Minibinder variants against the sulfurtransferase GlpE

The target is GlpE, a bacterial thiosulfate sulfurtransferase.

Target sequence: MSTFKHLSVDQAQQLLQDDNCQIVDIRDQQSYSLNHIEGATHLHNENVAGFVDAADKNAPLIVYCYHGNSSQGAAQYFANQGFAEVYSMDGGFEQWRQLYPSVSDN

The starting binder is a helical miniprotein of 85 residues.

Starting sequence: SKEEERLAKVRDAARRFDALAERAVKGVEGENYADMRQAVKEILALFFAYLPIFRPAEEASFPIQIFSLLDYIEKVKDENRRARQ

The predicted pose of the binder on its target:
């Protein structure tokens, strides 16, 4: 049984340079639309099951939220769903946006 | 059939979750934190009551929805705190 791992914002930035790294944002739609990490899939109640069914479970998965608290529980649930390498990003999007660029849906 | 009965229960859980999530959101947005906490407590009780009938996809989906709600609540509490400055 796998468990999630912690990942700093700096480590996340470095890991995302790998083409196979997946990243998901579990924040609310408004927060995601306003500003999010480039390449992040917004997960919500309508697409979570589809994401789990379709995703490459052997590729690394980064989960982030607002501060890095709720994403830990979310990351563990993805690990329980068979994702072999799951990370929760410490500091969340609030720390990311202080250090690295982000994108908007606008 | 038994699968039809299971799916009806899953739909019932989803309806109850949505109503409780709405209560939690209204509670935190209105700074009625007692209502918000009670709704969250009921959501957790609902999840564990229905857990035995979930298939893996539902088992993943509901916890993610719960964690997303908790993240939103934290965001709104931060916003409420800053507004009191």
């Amino acid at each position: 049984m796998s468990t999630f791992k912690h990942l700093s914002v700096d480590q996340a930035q470095q890991l995302l340079q790998d083409d196979n790294c997946q990243i998901v944002d579990i924040r609310d739609q408004q927060s995601y639309s306003l500003n999010h990490i480039e390449g992040a899939t917004h997960l919500h109640n309508e697409n979570v099951a589809g994401f789990v069914d379709a995703a490459d479970k052997n590729a690394p998965l980064i989960v982030y939220c607002y501060h890095g608290n709720s994403s830990q529980g979310a990351a563990q649930y993805f690990a329980n769903q068979g994702f072999a390498e799951v990370y929760s990003m410490d500091g969340g999007f609030e720390q990311w946006r202080q250090l690295y660029p982000s994108v908007s849906d606008n | 059939s038994k699968e039809e009965e299971r799916l009806a229960k899953v739909r019932d859980a989803a309806r109850r979750f949505d109503a409780l999530a709405e209560r939690a959101v209204k509670g935190v947005e209105g700074e009625n934190y007692a209502d918000m906490r009670q709704a969250v407590k009921e959501i957790l009780a609902l999840f564990f009551a229905y857990l035995p009938i979930f298939r893996p996809a539902e088992e993943a989906s509901f916890p993610i929805q719960i964690f997303s709600l908790l993240d939103y609540i934290e965001k709104v509490k931060d916003e409420n705190r800053r507004a009191r400055q």

The site on the target combines loops (I26 to D28, L43 to N45, C65 to H67) with helical residues including V48, S70, G73, A74 and Y77. The binder meets it with its third helix, where all mutations lie unless noted. Every structure and outcome here is computed, and none has been tested by experiment. Each variant is compared with the baseline, the best design so far.

1. D to W at position 71 with E to S at position 74 gives a large loss in predicted affinity. In the baseline, binder D71 rests against target C65 and Y66 and hydrogen bonds to the Y66 backbone, while binder E74 bonds to target N69. The variant has no reliable placement on the target. Tryptophan may be too bulky here, though the serine could also contribute.

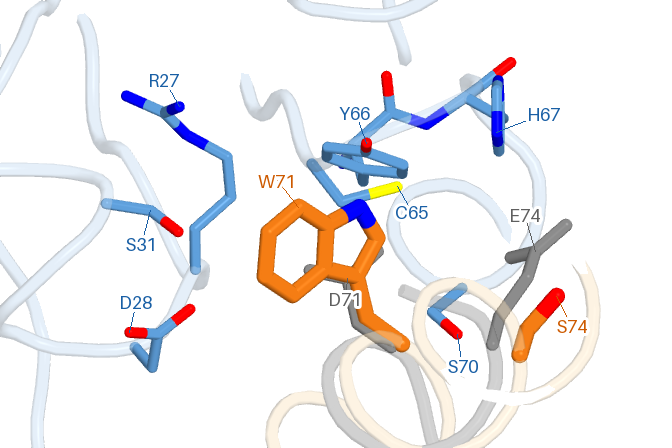
D to W at position 71 and E to S at 74, overlaid on the baseline pose near target C65, Y66 and H67, with old side chains gray, new ones orange and target residues blue. Only one of the repeated predictions is pictured each time, with dashes for its possible hydrogen bonds; only those that persist from model to model count as bonds in the text.

2. Per the model, F to M at position 67 with E to S at position 74 probably lowers affinity sharply. Binder F67 lies over target G73 and A74, small residues that leave room for a flat ring. The variant cannot be docked with confidence. Flexible methionine may cover this patch poorly, but the serine shared with variant 1 is equally suspect.

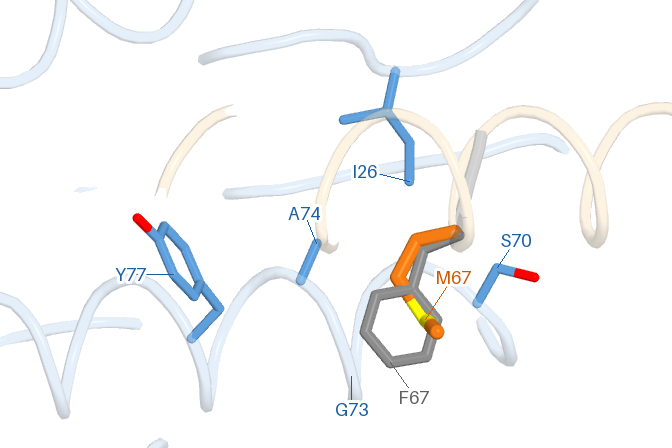
F to M at position 67, near target S70, G73 and A74.

3. The mutations are F to S at position 67 and K to W at position 75, and predicted binding worsens greatly. Serine gives up the ring over target G73 and A74, and tryptophan cannot replace binder K75's salt bridge to target D28. Either loss could explain why no dependable pose emerges.

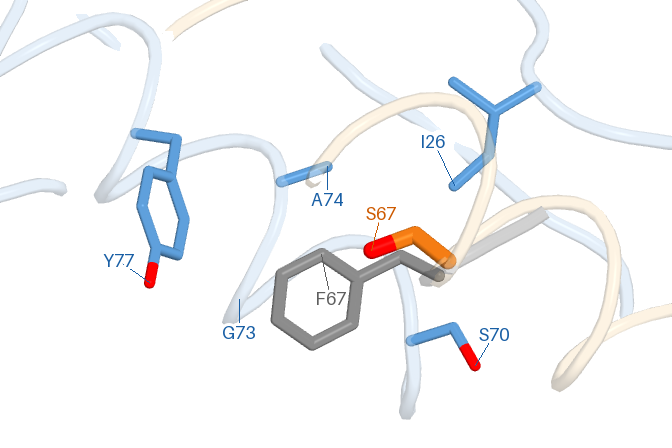
F to S at position 67, overlaid on the baseline pose near target G73 and A74.

4. With Q to H at position 65 and K to Q at position 75, affinity is estimated to be far below the baseline's. Binder Q65 originally leans on target N45. Glutamine at 75 keeps a polar tip but has no charge to pair with target D28. That is a plausible cause, although the uncertain pose leaves the histidine's role open.

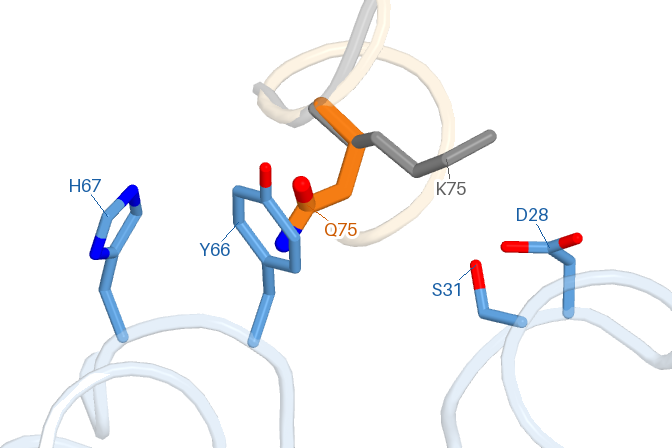
K to Q at position 75, overlaid on the baseline pose near target D28 and Y66.

5. Following D to T at position 71 and K to E at position 75, the binder is expected to bind much less tightly. Threonine may not reach the target Y66 backbone as aspartate does, and glutamate would put a negative charge beside target D28. The model finds no convincing complex, and the starting design remains the baseline.

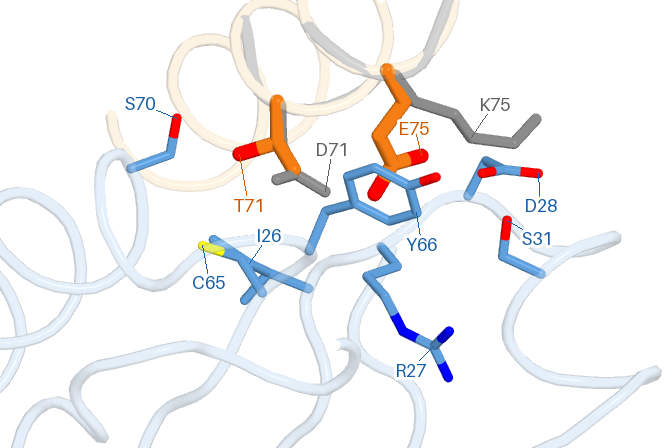
D to T at position 71 and K to E at 75, overlaid on the baseline pose near target D28 and Y66.

6. E to D at position 74 gives a gain in predicted affinity. The glutamate touches target H67 and hydrogen bonds to target N69, whereas the shorter aspartate bonds to H67 itself. Binder D78 also gains a hydrogen bond to target Y66 and settles against Y66 and H67. Shortening the acid seems to seat this end of the helix better. The variant becomes the baseline.

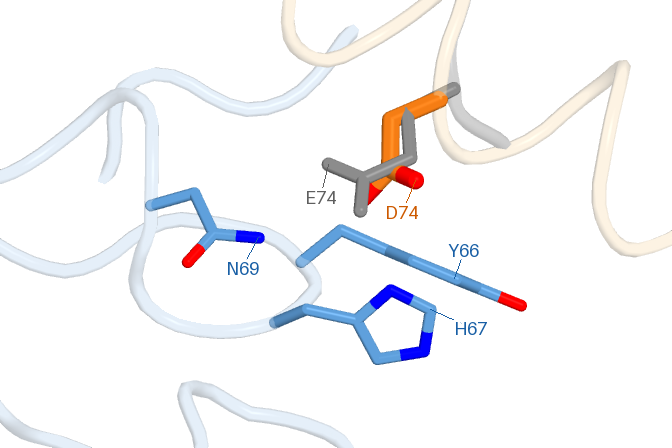
E to D at position 74, near target Y66, H67 and N69.

7. According to the model, K to A at position 2 with I to L at position 64 probably boosts affinity. Position 2, in the first helix, makes no lasting target contact either way. Binder I64 touches target V48, A74, Y77 and F78, while leucine keeps V48 and turns toward I26, L43 and H44. Its branch point, farther from the backbone, may suit this largely hydrophobic pocket, though the mutations are not tested separately. Both carry forward.

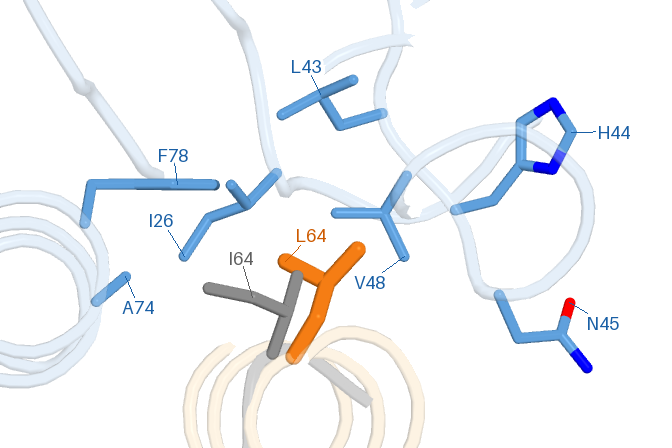
I to L at position 64, near target I26, L43, H44 and V48.

8. The mutations are L to F at position 64 and D to S at position 78, and modelled binding is much worse. Phenylalanine keeps the leucine's partners and adds target F78. Serine loses the hydrogen bond to target Y66 and only grazes Y66 and H67. That loss is the visible cost, but the larger ring may also crowd its pocket.

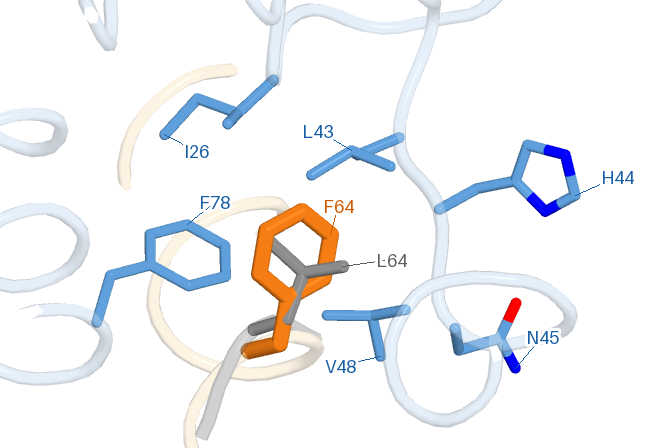
L to F at position 64, near target I26, L43, V48 and F78.

9. For D to I at position 71 with K to V at position 75, estimated affinity falls far below the baseline's. These hydrocarbon side chains can reproduce neither binder D71's hydrogen bond to the target Y66 backbone nor binder K75's links to target D28 and S31. No trustworthy pose remains, consistent with this stretch needing polar partners.

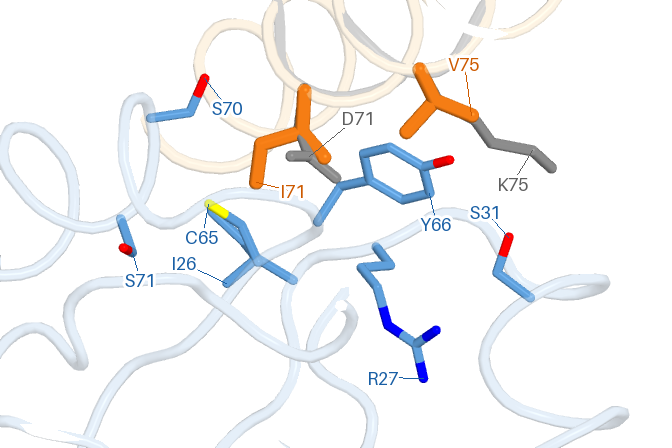
D to I at position 71 and K to V at 75, overlaid on the baseline pose near target S31, C65 and Y66.

10. After L to K at position 51 and P to V at position 63, the binder is predicted to bind more tightly. Position 51, in the second helix, has no persistent target contact before or after. Valine rests on target Y77 as proline does. Binder A60 now packs against that ring too, while binder E59 loses its backbone hydrogen bond to it. Replacing proline may let the helix adjust around Y77, though the lysine could help indirectly. Both mutations join the baseline.

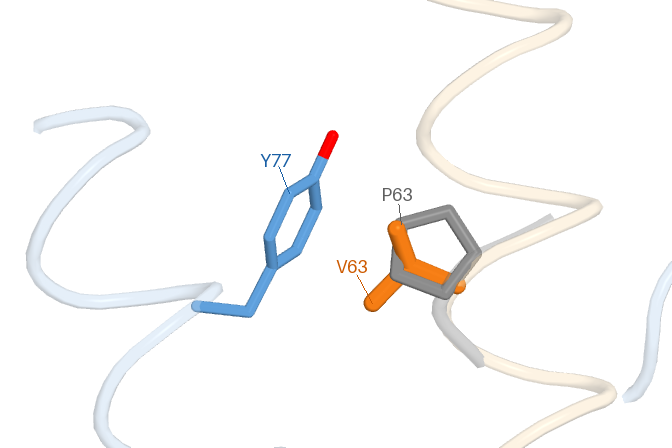
P to V at position 63, beside target Y77.

11. E to N at position 59 with R to A at position 82 leaves predicted affinity about level. Either residue at 59 only brushes target Y77. Alanine removes a positive charge near target R97 without evident benefit, suggesting that this repulsion matters little. Neither mutation is kept.

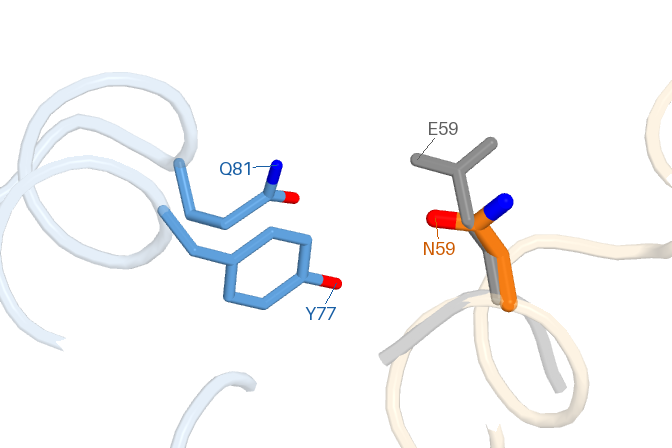
E to N at position 59, near target Y77 and Q81.

12. Per the model, F to Y at position 67 with Y to H at position 72 probably changes affinity little. Tyrosine preserves the ring over target G73 and A74 and the backbone hydrogen bond to target S70, and also packs against S70. Histidine trades packing on target D28 for a hydrogen bond to it. The pair appears tolerated, but the baseline stays.

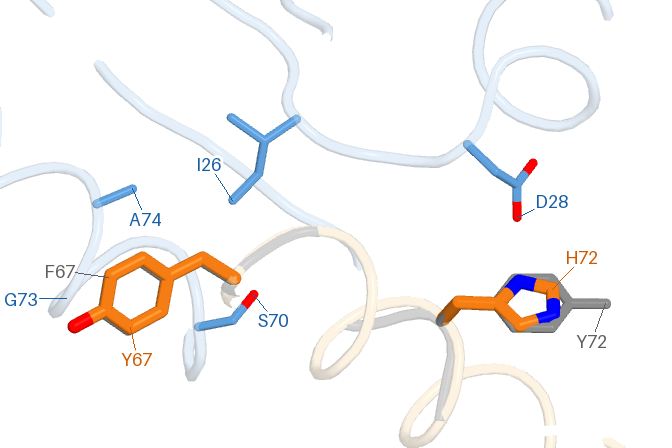
F to Y at position 67 and Y to H at 72, near target D28, S70, G73 and A74.

13. The mutations are E to V at position 59 and A to K at position 60, and computed binding worsens markedly. Valine loses a marginal contact with target Y77. Lysine still touches Y77 and reaches target A49 and V52, but the alanine's backbone hydrogen bond to Y77 is gone. A long, charged side chain may fit this nonpolar spot poorly despite its wider reach.

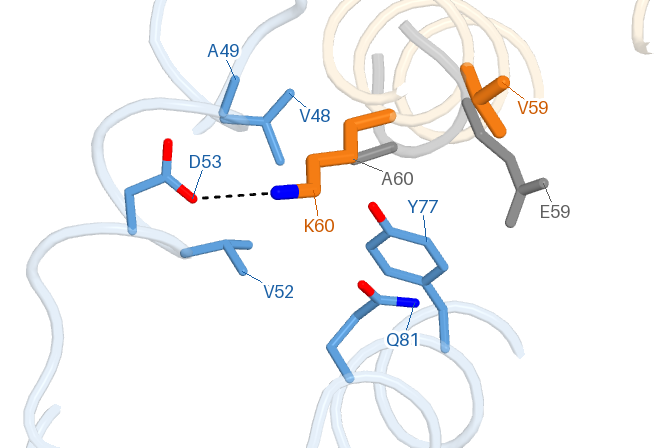
E to V at position 59 and A to K at 60, near target A49, V52 and Y77.

14. With V to E at position 63 and Y to W at position 72, affinity is estimated to be much lower than the baseline's. The new residues keep their respective target partners, Y77 and D28, yet binder D78 loses its hydrogen bond and packing with target Y66. A charge against Y77 or extra bulk near D28 might shift the helix, but the contacts do not say which.

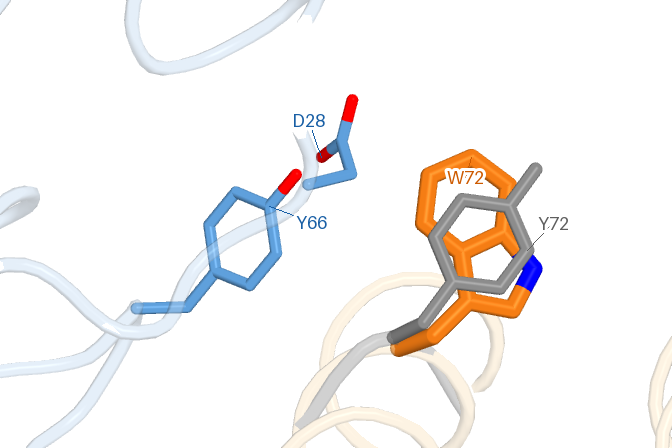
Y to W at position 72, near target D28 and Y66.

15. Following D to N at position 74 and K to R at position 75, the binder is expected to bind far less tightly. Arginine retains the lysine's contacts with target D28, S31 and Y66. Asparagine leaves target H67 and scarcely reaches target S70. Nearby, binder D78 switches its hydrogen bond from Y66 to H67, and binder Y72 comes off D28. Losing the acid at 74 is the likelier cause, although arginine's bulk may contribute.

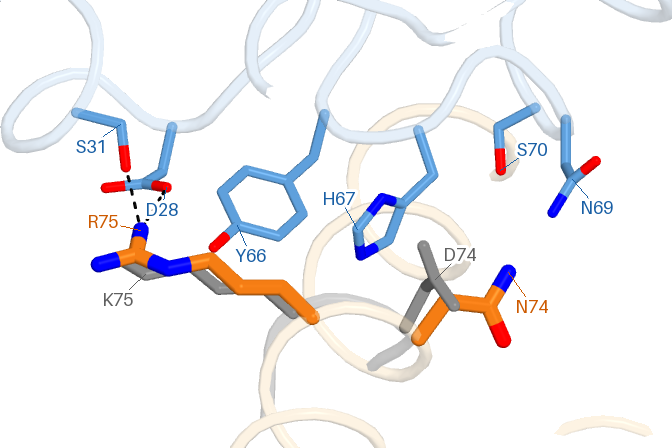
D to N at position 74 and K to R at 75, near target D28, Y66 and H67.

16. V to I at position 63 with D to R at position 71 gives a large drop in predicted affinity. Isoleucine is a modest change beside target Y77, whereas arginine puts a long positive side chain where a short acid meets target C65 and Y66. As with every other replacement of binder D71, each also paired with another mutation, the model cannot settle on a pose.

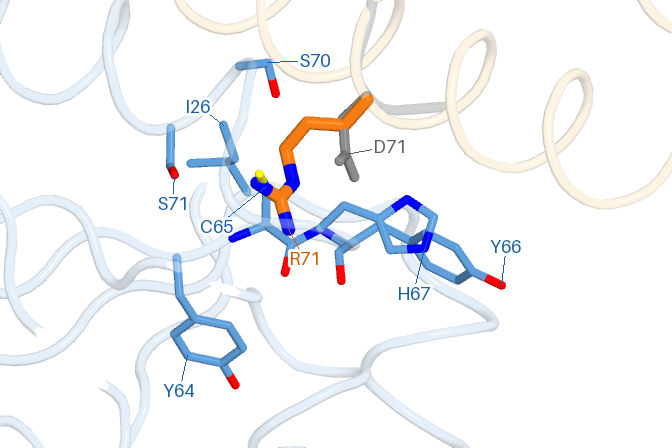
D to R at position 71, overlaid on the baseline pose near target C65, Y66 and H67.

17. By the model's account, Q to E at position 65 probably leaves affinity about the same. Both side chains rest against target N45, so this contact seems indifferent to the added charge. The mutation is not kept.

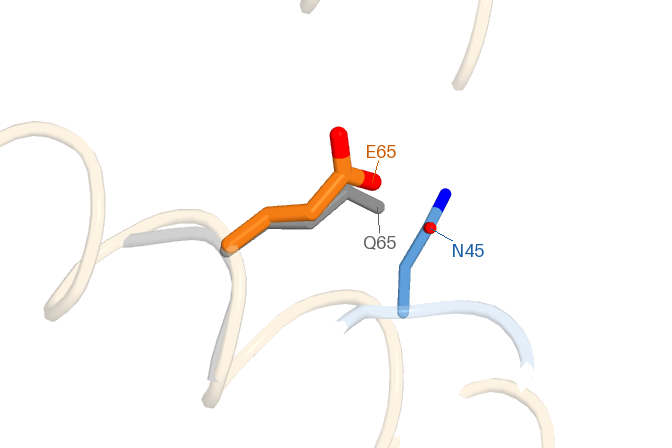
Q to E at position 65, beside target N45.

The best design is the baseline from variant 10. It carries K to A at position 2, L to K at 51, P to V at 63, I to L at 64 and E to D at 74. Its interface is modelled with confidence, and its predicted binding is far better than the starting design's.

Final sequence: SAEEERLAKVRDAARRFDALAERAVKGVEGENYADMRQAVKEILALFFAYKPIFRPAEEASFVLQIFSLLDYIDKVKDENRRARQ

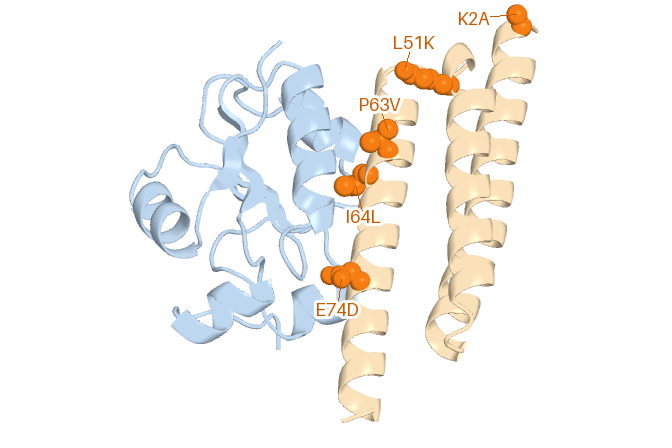
The final complex, with the target pale blue, the binder pale orange and side chains that differ from the start as orange spheres.

The predictions favor a helix with one nonpolar stretch and one charged stretch. In the first, they favor small binder residues, A60 and V63, against target Y77, leucine at 64 among target I26, L43, H44 and V48, and phenylalanine or tyrosine at 67 over target G73 and A74. Binder S61 and S68 add hydrogen bonds to the target backbone at N45 and I26, though neither is varied.

In the second stretch, they favor short acids at binder positions 71, 74 and 78 along the target's C65 to H67 loop, and lysine at 75 facing target D28 and S31. Positions 59, 65 and 82 appear to allow some freedom, as does histidine at 72.

The predictions argue against replacing binder D71 or K75, removing the acid at 74 or 78, losing the ring at 67, placing charges at 60 or 63, and enlarging 64 or 72. These cautions all come from paired mutations, so each is less certain for its own position than for the pair.